The target is Cmr5, a protein associated with the type III-B CRISPR RAMP module of a Bacillota bacterium, and the binder is a nanobody.

Target sequence: MAHNTIKRSADQKRAEFCLNRINEYANRDSAWQDNYVSYVKSLPATILICGLGQAMASLLAKPGRDEGKPHGQLYRDIKLWLCGDEGIFPGQGNLMTALTASDMGTYLQAQAESLSLLIWLKKFATAFLGKAGGKVE

Starting nanobody: QVQLVESGGGLVQAGGSLRLSCVVSGSSASRGITGWYRQAPGKQRELVAAISSRDRTLYVDSVKGRFTISKDNAKKTVYLQMNSLKPEDTADYFCNLLVRRSGYMQVWGQGTQVTVSS

Co-folded model of the target and the binder:
Amino acid sequence: MAHNTIKRSADQKRAEFCLNRINEYANRDSAWQDNYVSYVKSLPATILICGLGQAMASLLAKPGRDEGKPHGQLYRDIKLWLCGDEGIFPGQGNLMTALTASDMGTYLQAQAESLSLLIWLKKFATAFLGKAGGKVE
Amino acid sequence: QVQLVESGGGLVQAGGSLRLSCVVSGSSASRGITGWYRQAPGKQRELVAAISSRDRTLYVDSVKGRFTISKDNAKKTVYLQMNSLKPEDTADYFCNLLVRRSGYMQVWGQGTQVTVSS
Repeated sequence: MAHNTIKRSADQKRAEFCLNRINEYANRDSAWQDNYVSYVKSLPATILICGLGQAMASLLAKPGRDEGKPHGQLYRDIKLWLCGDEGIFPGQGNLMTALTASDMGTYLQAQAESLSLLIWLKKFATAFLGKAGGKVE
Repeated sequence: QVQLVESGGGLVQAGGSLRLSCVVSGSSASRGITGWYRQAPGKQRELVAAISSRDRTLYVDSVKGRFTISKDNAKKTVYLQMNSLKPEDTADYFCNLLVRRSGYMQVWGQGTQVTVSS
């Protein structure tokens, strides 16, 4: 029999997406990386306590989001995943608009999906960014 | 263009060892995160280990303590040393390279088969 073609589960797709994002951030300065790690470590709990919408709005409320600051980039990472072609809101240009217009079922799917993604994003960020991204002495 | 070629797979008895190699050819591969993945028959592909350009490593729990990922930049090769092999490690093993450039791309090898007999 021919070998199976490579298949990806939804969880493997999450892992590959997250690793790509983290690989890109390894070029940022170490203070940026440390802050990104801090935000990604706290975001799952914030989502569980306040819900996805409020958690995302809190990232947007922080100054400097549009200038590539870590909290703004974390918001965009979640947006890229949820609004991507295979995401909960395919083709949507604005995540907050999509969240506020969604019905409860779709909103809860988006929240569950974000938490699943963050399992991988947090693992890779803590392994490869921050103290790992600092200079080797 | 970047290509990856895995080697080192084969048949080994449980408790044995194998070293997989992933040779990177082409001009620009040394700066990205490299990973080893595996796919057992009838199962989904899963990450096994990853290594960054700064030699930081991550292992999934099922292989921690048994597998070691490393690299040799001069030979453009990433290794997976697999010790204390178990039948559940039987799979096709693939290396993957994340290329850092505009448009951000992944490159996959063709895979190498590892079969662990009981």

Residues are numbered sequentially along each chain, not by an antibody scheme. All structures are computed, and every effect comes from comparing predicted interfaces rather than from measurement.

The site is mostly helical. One stretch of the target presents Glu16, Leu19, Asn20, Asn23 and Glu24, with Asn27 just beyond, and faces the nanobody's CDR1 and CDR3. Another presents the hydrophobic Phe124, Ala127 and Phe128, mainly to CDR2. The nanobody's framework also takes part, with Leu47 against target Phe124 and Arg45 in a salt bridge to target Glu16.

## Design 1: Ser52 to Trp

The first swap is Ser52 to Trp in CDR2, where the serine rests against target Phe128. The result is a far poorer predicted binder, with no reliable placement on the target. An indole might seem a natural partner for a phenyl ring, but even a serine already reaches Phe128, so there is probably no room for one.

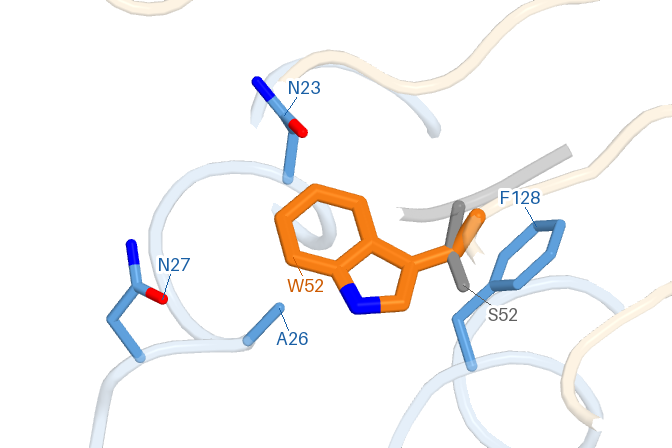
Ser52 to Trp near target Asn23, Ala26, Asn27 and Phe128, with the old side chain in gray, the new one in orange and target residues in blue. In every panel, a dashed line is a polar contact in that particular model; the description keeps to bonds found in a majority of the models.

## Design 2: Gly32 to Arg, Arg100 to Lys

Gly32 in CDR1 only grazes target Asn23. Arg100 in CDR3 lies along that asparagine and hydrogen-bonds to its backbone and to target Asn27. With Gly32 to Arg and Arg100 to Lys together, the modelled interaction gets much weaker, and the complex has no dependable geometry. Arginine may crowd position 32, and lysine keeps the charge at 100 without the branched hydrogen-bonding group, but either swap could be responsible.

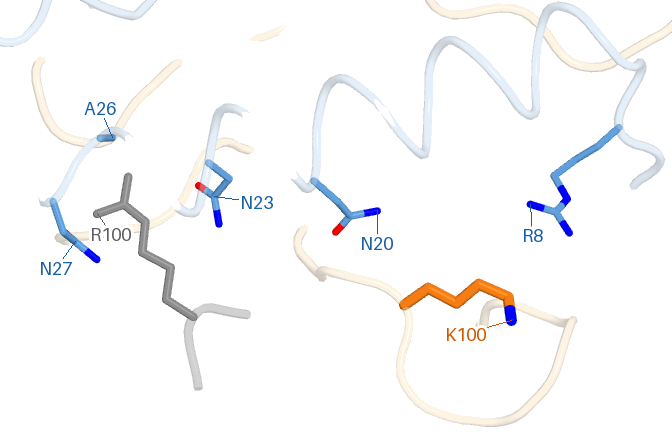
Arg100 to Lys, laid onto the earlier design's pose, with target Asn20, Asn23, Ala26 and Asn27.

## Design 3: Gly32 to Asn

Here the glycine at the edge of target Asn23 changes alone, Gly32 to Asn. Predicted binding falls sharply, and the nanobody's position becomes uncertain. So slight a contact hardly explains this. Perhaps the loop needs a backbone shape that glycine adopts easily, or has no space for a side chain.

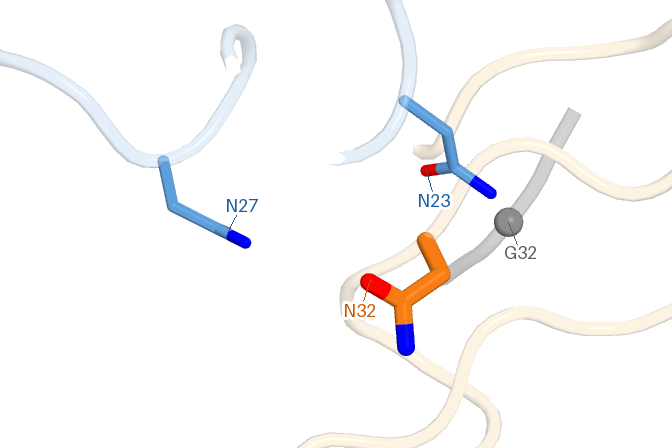
Gly32 to Asn beside target Asn23 and Asn27.

## Design 4: Ser52 to Asn

Ser52 to Asn makes a modest, polar addition to the residue touching target Phe128. This is a far poorer predicted binder than the start, again without a trustworthy pose. Since both a bulky aromatic and a small amide do badly, size looks like the constraint.

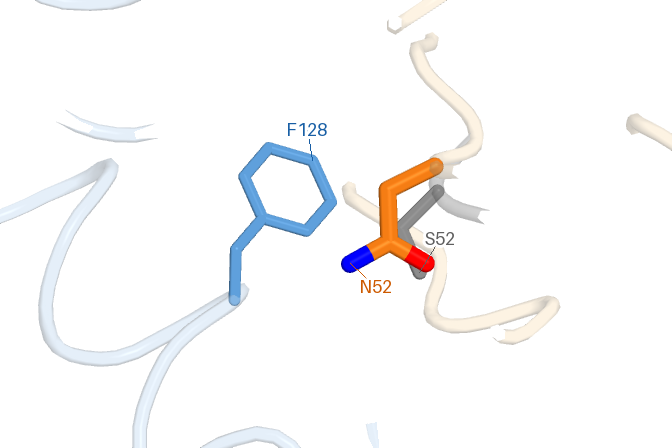
Ser52 to Asn next to target Phe128.

## Design 5: Arg100 to Lys, Gln106 to Met

Arg100 to Lys, at the residue bonded to target Asn23 and Asn27, is now paired with Gln106 to Met, whose glutamine brushes target Glu16 and Asn20. The modelled interaction weakens greatly, and no clear binding mode emerges. Lysine is common to this design and Design 2, which makes it a suspect, though it is never tested alone.

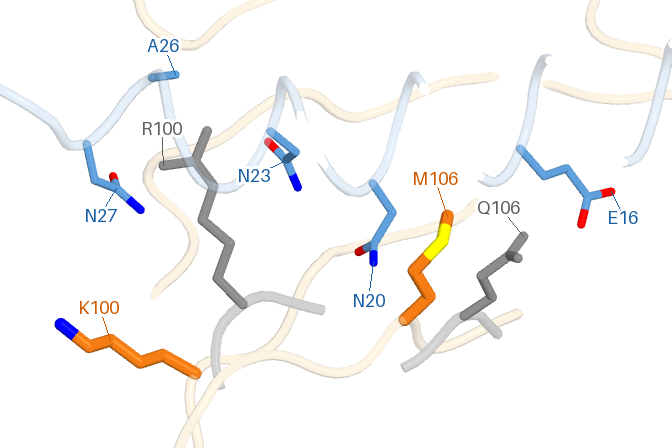
Arg100 to Lys and Gln106 to Met, with target Glu16, Asn20, Asn23 and Asn27.

## Design 6: Ile33 to Leu

Ile33 in CDR1 spans both parts of the site, touching target Leu19, Asn23 and Phe128 and making a backbone hydrogen bond to Asn23. Ile33 to Leu gives a much poorer predicted binder, which cannot be placed with any certainty. The side chains are isomers, so shape is the likely issue: moving the branch one carbon outward may spoil the fit or the backbone's position.

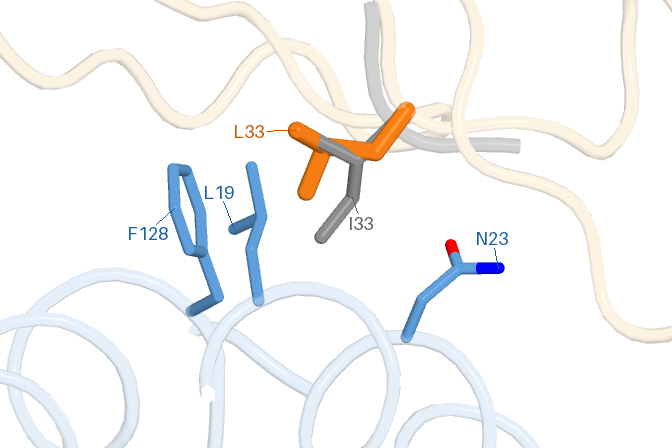
Ile33 to Leu, laid onto the earlier design's pose, with target Leu19, Asn23 and Phe128.

## Design 7: Val99 to Leu

Val99 to Leu changes a CDR3 residue that has no consistent contact with the target. The modelled interaction gets stronger, and this design becomes the current lead. Leu99 makes a backbone hydrogen bond to target Asn23. Because the contact comes from the main chain, the side chain probably acts indirectly, by changing how the loop sits.

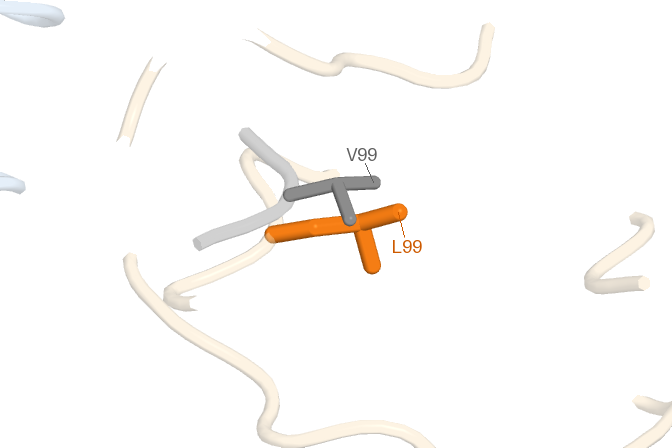
Val99 to Leu, with no target residue close enough to be drawn.

## Design 8: Arg54 to Tyr, Leu98 to Phe

On the Leu99 background come Arg54 to Tyr and Leu98 to Phe. Arg54 in CDR2 has no regular partner on the target, while Leu98 in CDR3 sits against target Leu19, Asn20 and Asn23. The pair is predicted to bind far more weakly than the current lead, and its pose is unresolved. A ring at 98 could be too large for that space, but the tyrosine may also contribute.

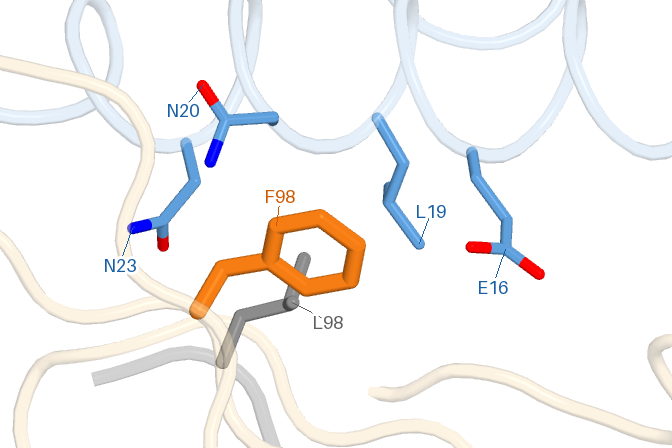
Leu98 to Phe among target Glu16, Leu19, Asn20 and Asn23.

## Design 9: Ala50 to Val, Arg54 to Phe

Both swaps are in CDR2: Ala50 to Val, at a residue touching target Phe128, and Arg54 to Phe, at one without a lasting contact. The modelled interaction is much weaker, with no convincing arrangement of the two proteins. Valine may press on Phe128, or losing the charge at 54 may matter, and this design cannot separate the two.

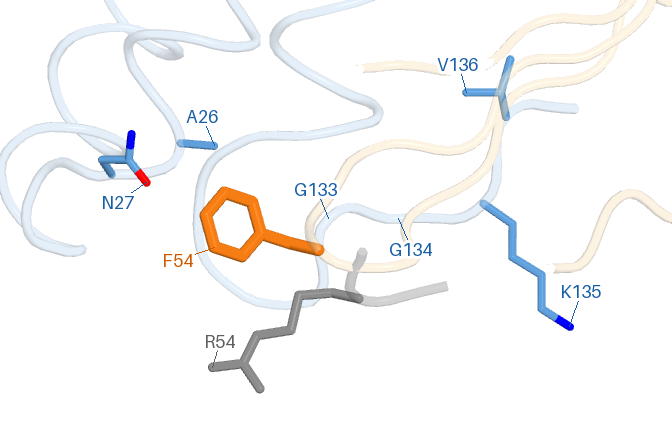
Arg54 to Phe, with target Ala26, Asn27 and the stretch from Gly133 to Val136.

## Design 10: Tyr104 to Gly, Met105 to Ala

Tyr104 to Gly and Met105 to Ala trim neighbouring CDR3 residues. In the current lead the tyrosine only skims target Asn20, and the methionine makes no persistent contact. This is a better predicted binder, and both swaps are carried forward with Leu99. Gly104 now forms a backbone hydrogen bond to Asn20, which Ala105 lightly touches. Shedding bulk plausibly lets the loop approach the helix, although neither swap can be credited alone.

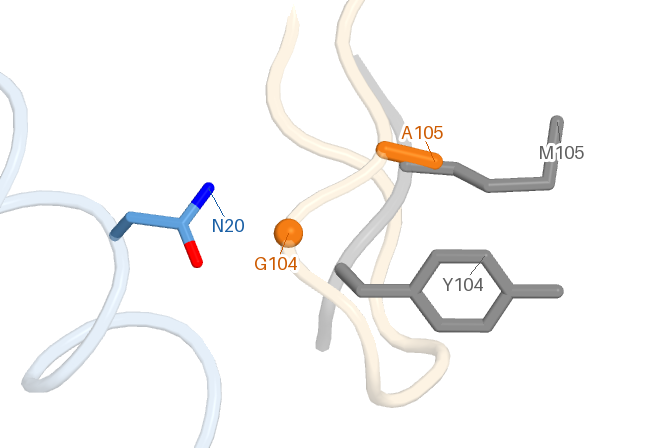
Tyr104 to Gly and Met105 to Ala beside target Asn20.

## Design 11: Leu98 to Gln

Leu98, now resting on target Leu19 and Asn23, takes a polar side chain in Leu98 to Gln. The modelled interaction gets weaker. Gln98 hydrogen-bonds to target Asn20 and lies against Asn20 and Asn23, but it no longer meets Leu19. The new bond apparently does not repay the lost hydrophobic contact.

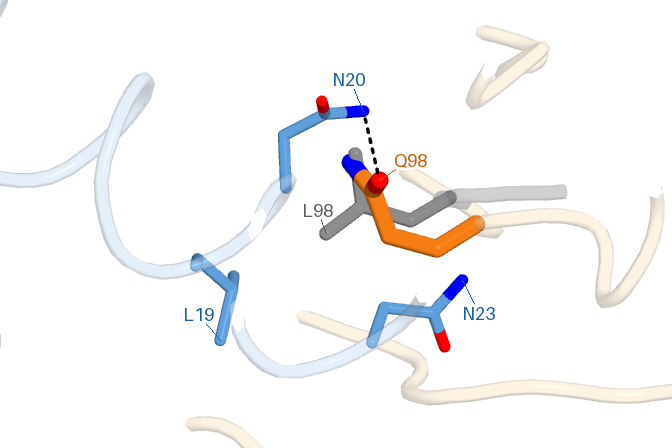
Leu98 to Gln with target Leu19, Asn20 and Asn23.

## Design 12: Ala50 to Val

Ala50 to Val returns on its own, enlarging the methyl group that meets target Phe128. It yields a poorer predicted binder than the current lead. Valine still touches Phe128 and gains no other partner, so the contacts do not explain the loss. Mild crowding would fit both this result and Design 9.

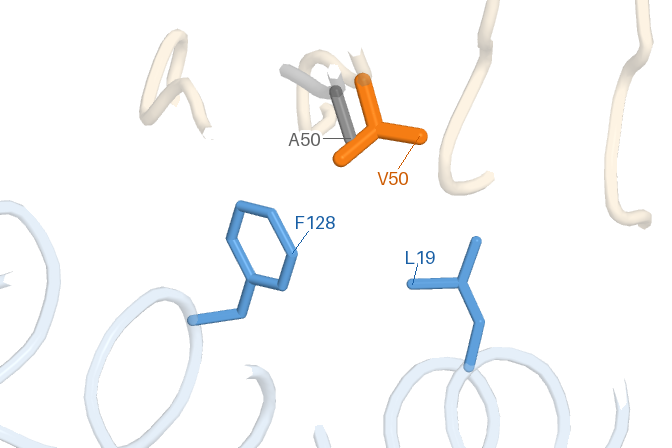
Ala50 to Val near target Leu19 and Phe128.

## Design 13: Gly104 to Thr

Gly104 to Thr puts a small side chain on the residue whose backbone bonds to target Asn20. Predicted binding is essentially unchanged, and the current lead keeps its glycine. Thr104 loses the bond and just reaches target Asn20 and Arg21, while the binder's Leu98 regains contact with Asn20. These changes may offset each other. In any case, neither glycine nor its hydrogen bond appears essential.

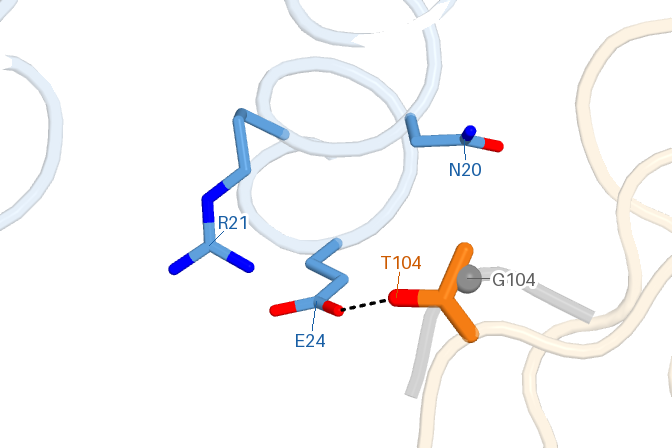
Gly104 to Thr with target Asn20, Arg21 and Glu24.

## Design 14: Leu98 to Phe, Arg100 to Leu

This design combines Leu98 to Phe with Arg100 to Leu. Leu98 contacts target Leu19 and Asn23, and Arg100 now lies against target Asn27 and hydrogen-bonds to it. The modelled interaction becomes far weaker. Phe98 reaches Leu19, Asn20 and Asn23, but Leu100 only brushes Asn23 and Asn27. The backbone bonds from the binder's Leu99 to Asn23 and Gly104 to Asn20 also disappear. That suggests CDR3 has shifted on the helix, through either swap or both.

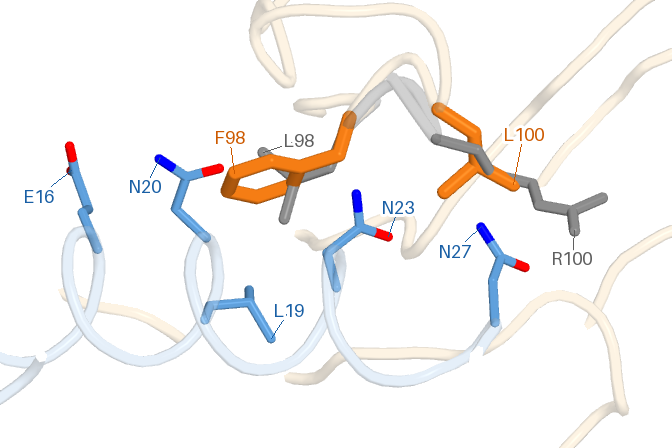
Leu98 to Phe and Arg100 to Leu, with target Leu19, Asn20, Asn23 and Asn27.

## Design 15: Gly32 to Asn

Gly32 to Asn is repeated with the revised CDR3, the glycine still in marginal contact with target Asn23. A far poorer predicted binder results, though this time there is a pose to inspect. Asn32 gets no better hold on Asn23, and the binder loses the bonds from Leu99 to Asn23 and from Arg100 to Asn27. A side chain at 32 seems to disturb neighbouring CDR3, which could also account for the earlier results at this position.

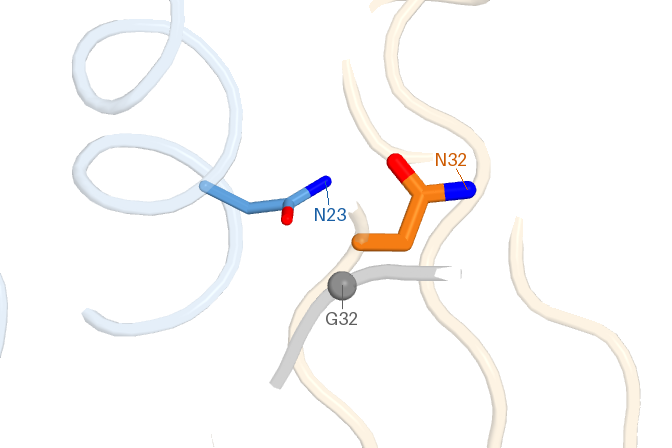
Gly32 to Asn next to target Asn23.

## Design 16: Leu58 to Phe

Leu58 to Phe alters the CDR2 residue lying across target Lys123, Phe124, Ala127 and Phe128. The modelled interaction strengthens, and the swap is kept. Phe58 retains those partners and extends to target Trp120, probably because this broad aromatic patch has room for a flat ring. The binder's Arg100 loses its bond to target Asn27, so the gain does not depend on that bond.

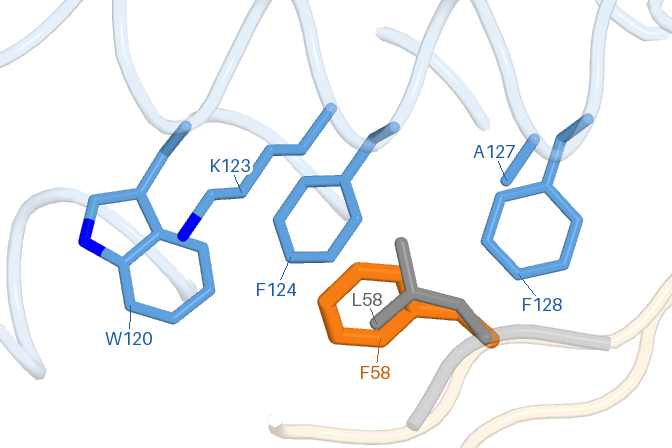
Leu58 to Phe against target Trp120, Lys123, Phe124, Ala127 and Phe128.

## The resulting nanobody

Design 16 is the best overall, carrying Leu58 to Phe, Val99 to Leu, Tyr104 to Gly and Met105 to Ala. It is a far better predicted binder than the start, with a confidently modelled interface.

Final sequence: QVQLVESGGGLVQAGGSLRLSCVVSGSSASRGITGWYRQAPGKQRELVAAISSRDRTFYVDSVKGRFTISKDNAKKTVYLQMNSLKPEDTADYFCNLLLRRSGGAQVWGQGTQVTVSS

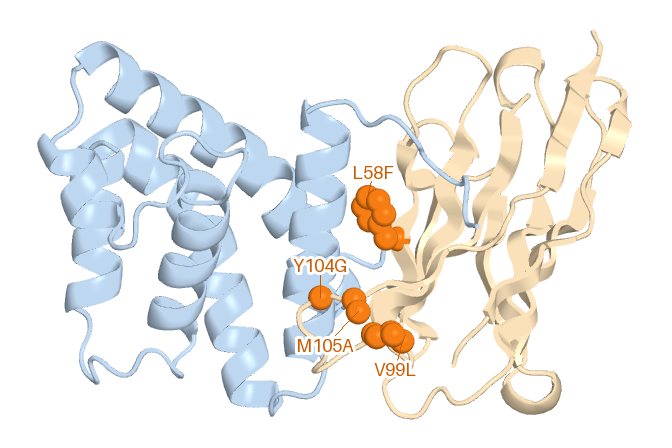
The whole final complex, with the target in pale blue, the binder in pale orange and side chains that differ from the start as orange spheres.

## What this target wants

On the target's patch from Trp120 to Phe128, the predictions favor an aromatic ring at binder position 58, with small residues, Ala50 and Ser52, right against target Phe128. Ile33 links this patch to target Leu19 and Asn23, and even leucine is a poor substitute.

Along the helix bearing Asn20 and Asn23, they favor the binder's Leu98 against target Leu19, glycine at 32 and leucine at 99, although the backbone bond from Leu99 is no longer evident in the final model. Small residues at 104 and 105 do well as a pair, with threonine about as good as glycine at 104. Arg54 and Arg100 are safest left alone, with the caveat that each was only changed alongside another swap. The framework contacts, including binder Arg45 with target Glu16 and binder Leu47 with target Phe124, persist but are untested.

The changes to avoid, on these predictions, are a side chain at 32, extra bulk at 50 or 52, a reshaped side chain at 33, and a polar or possibly an aromatic residue at 98.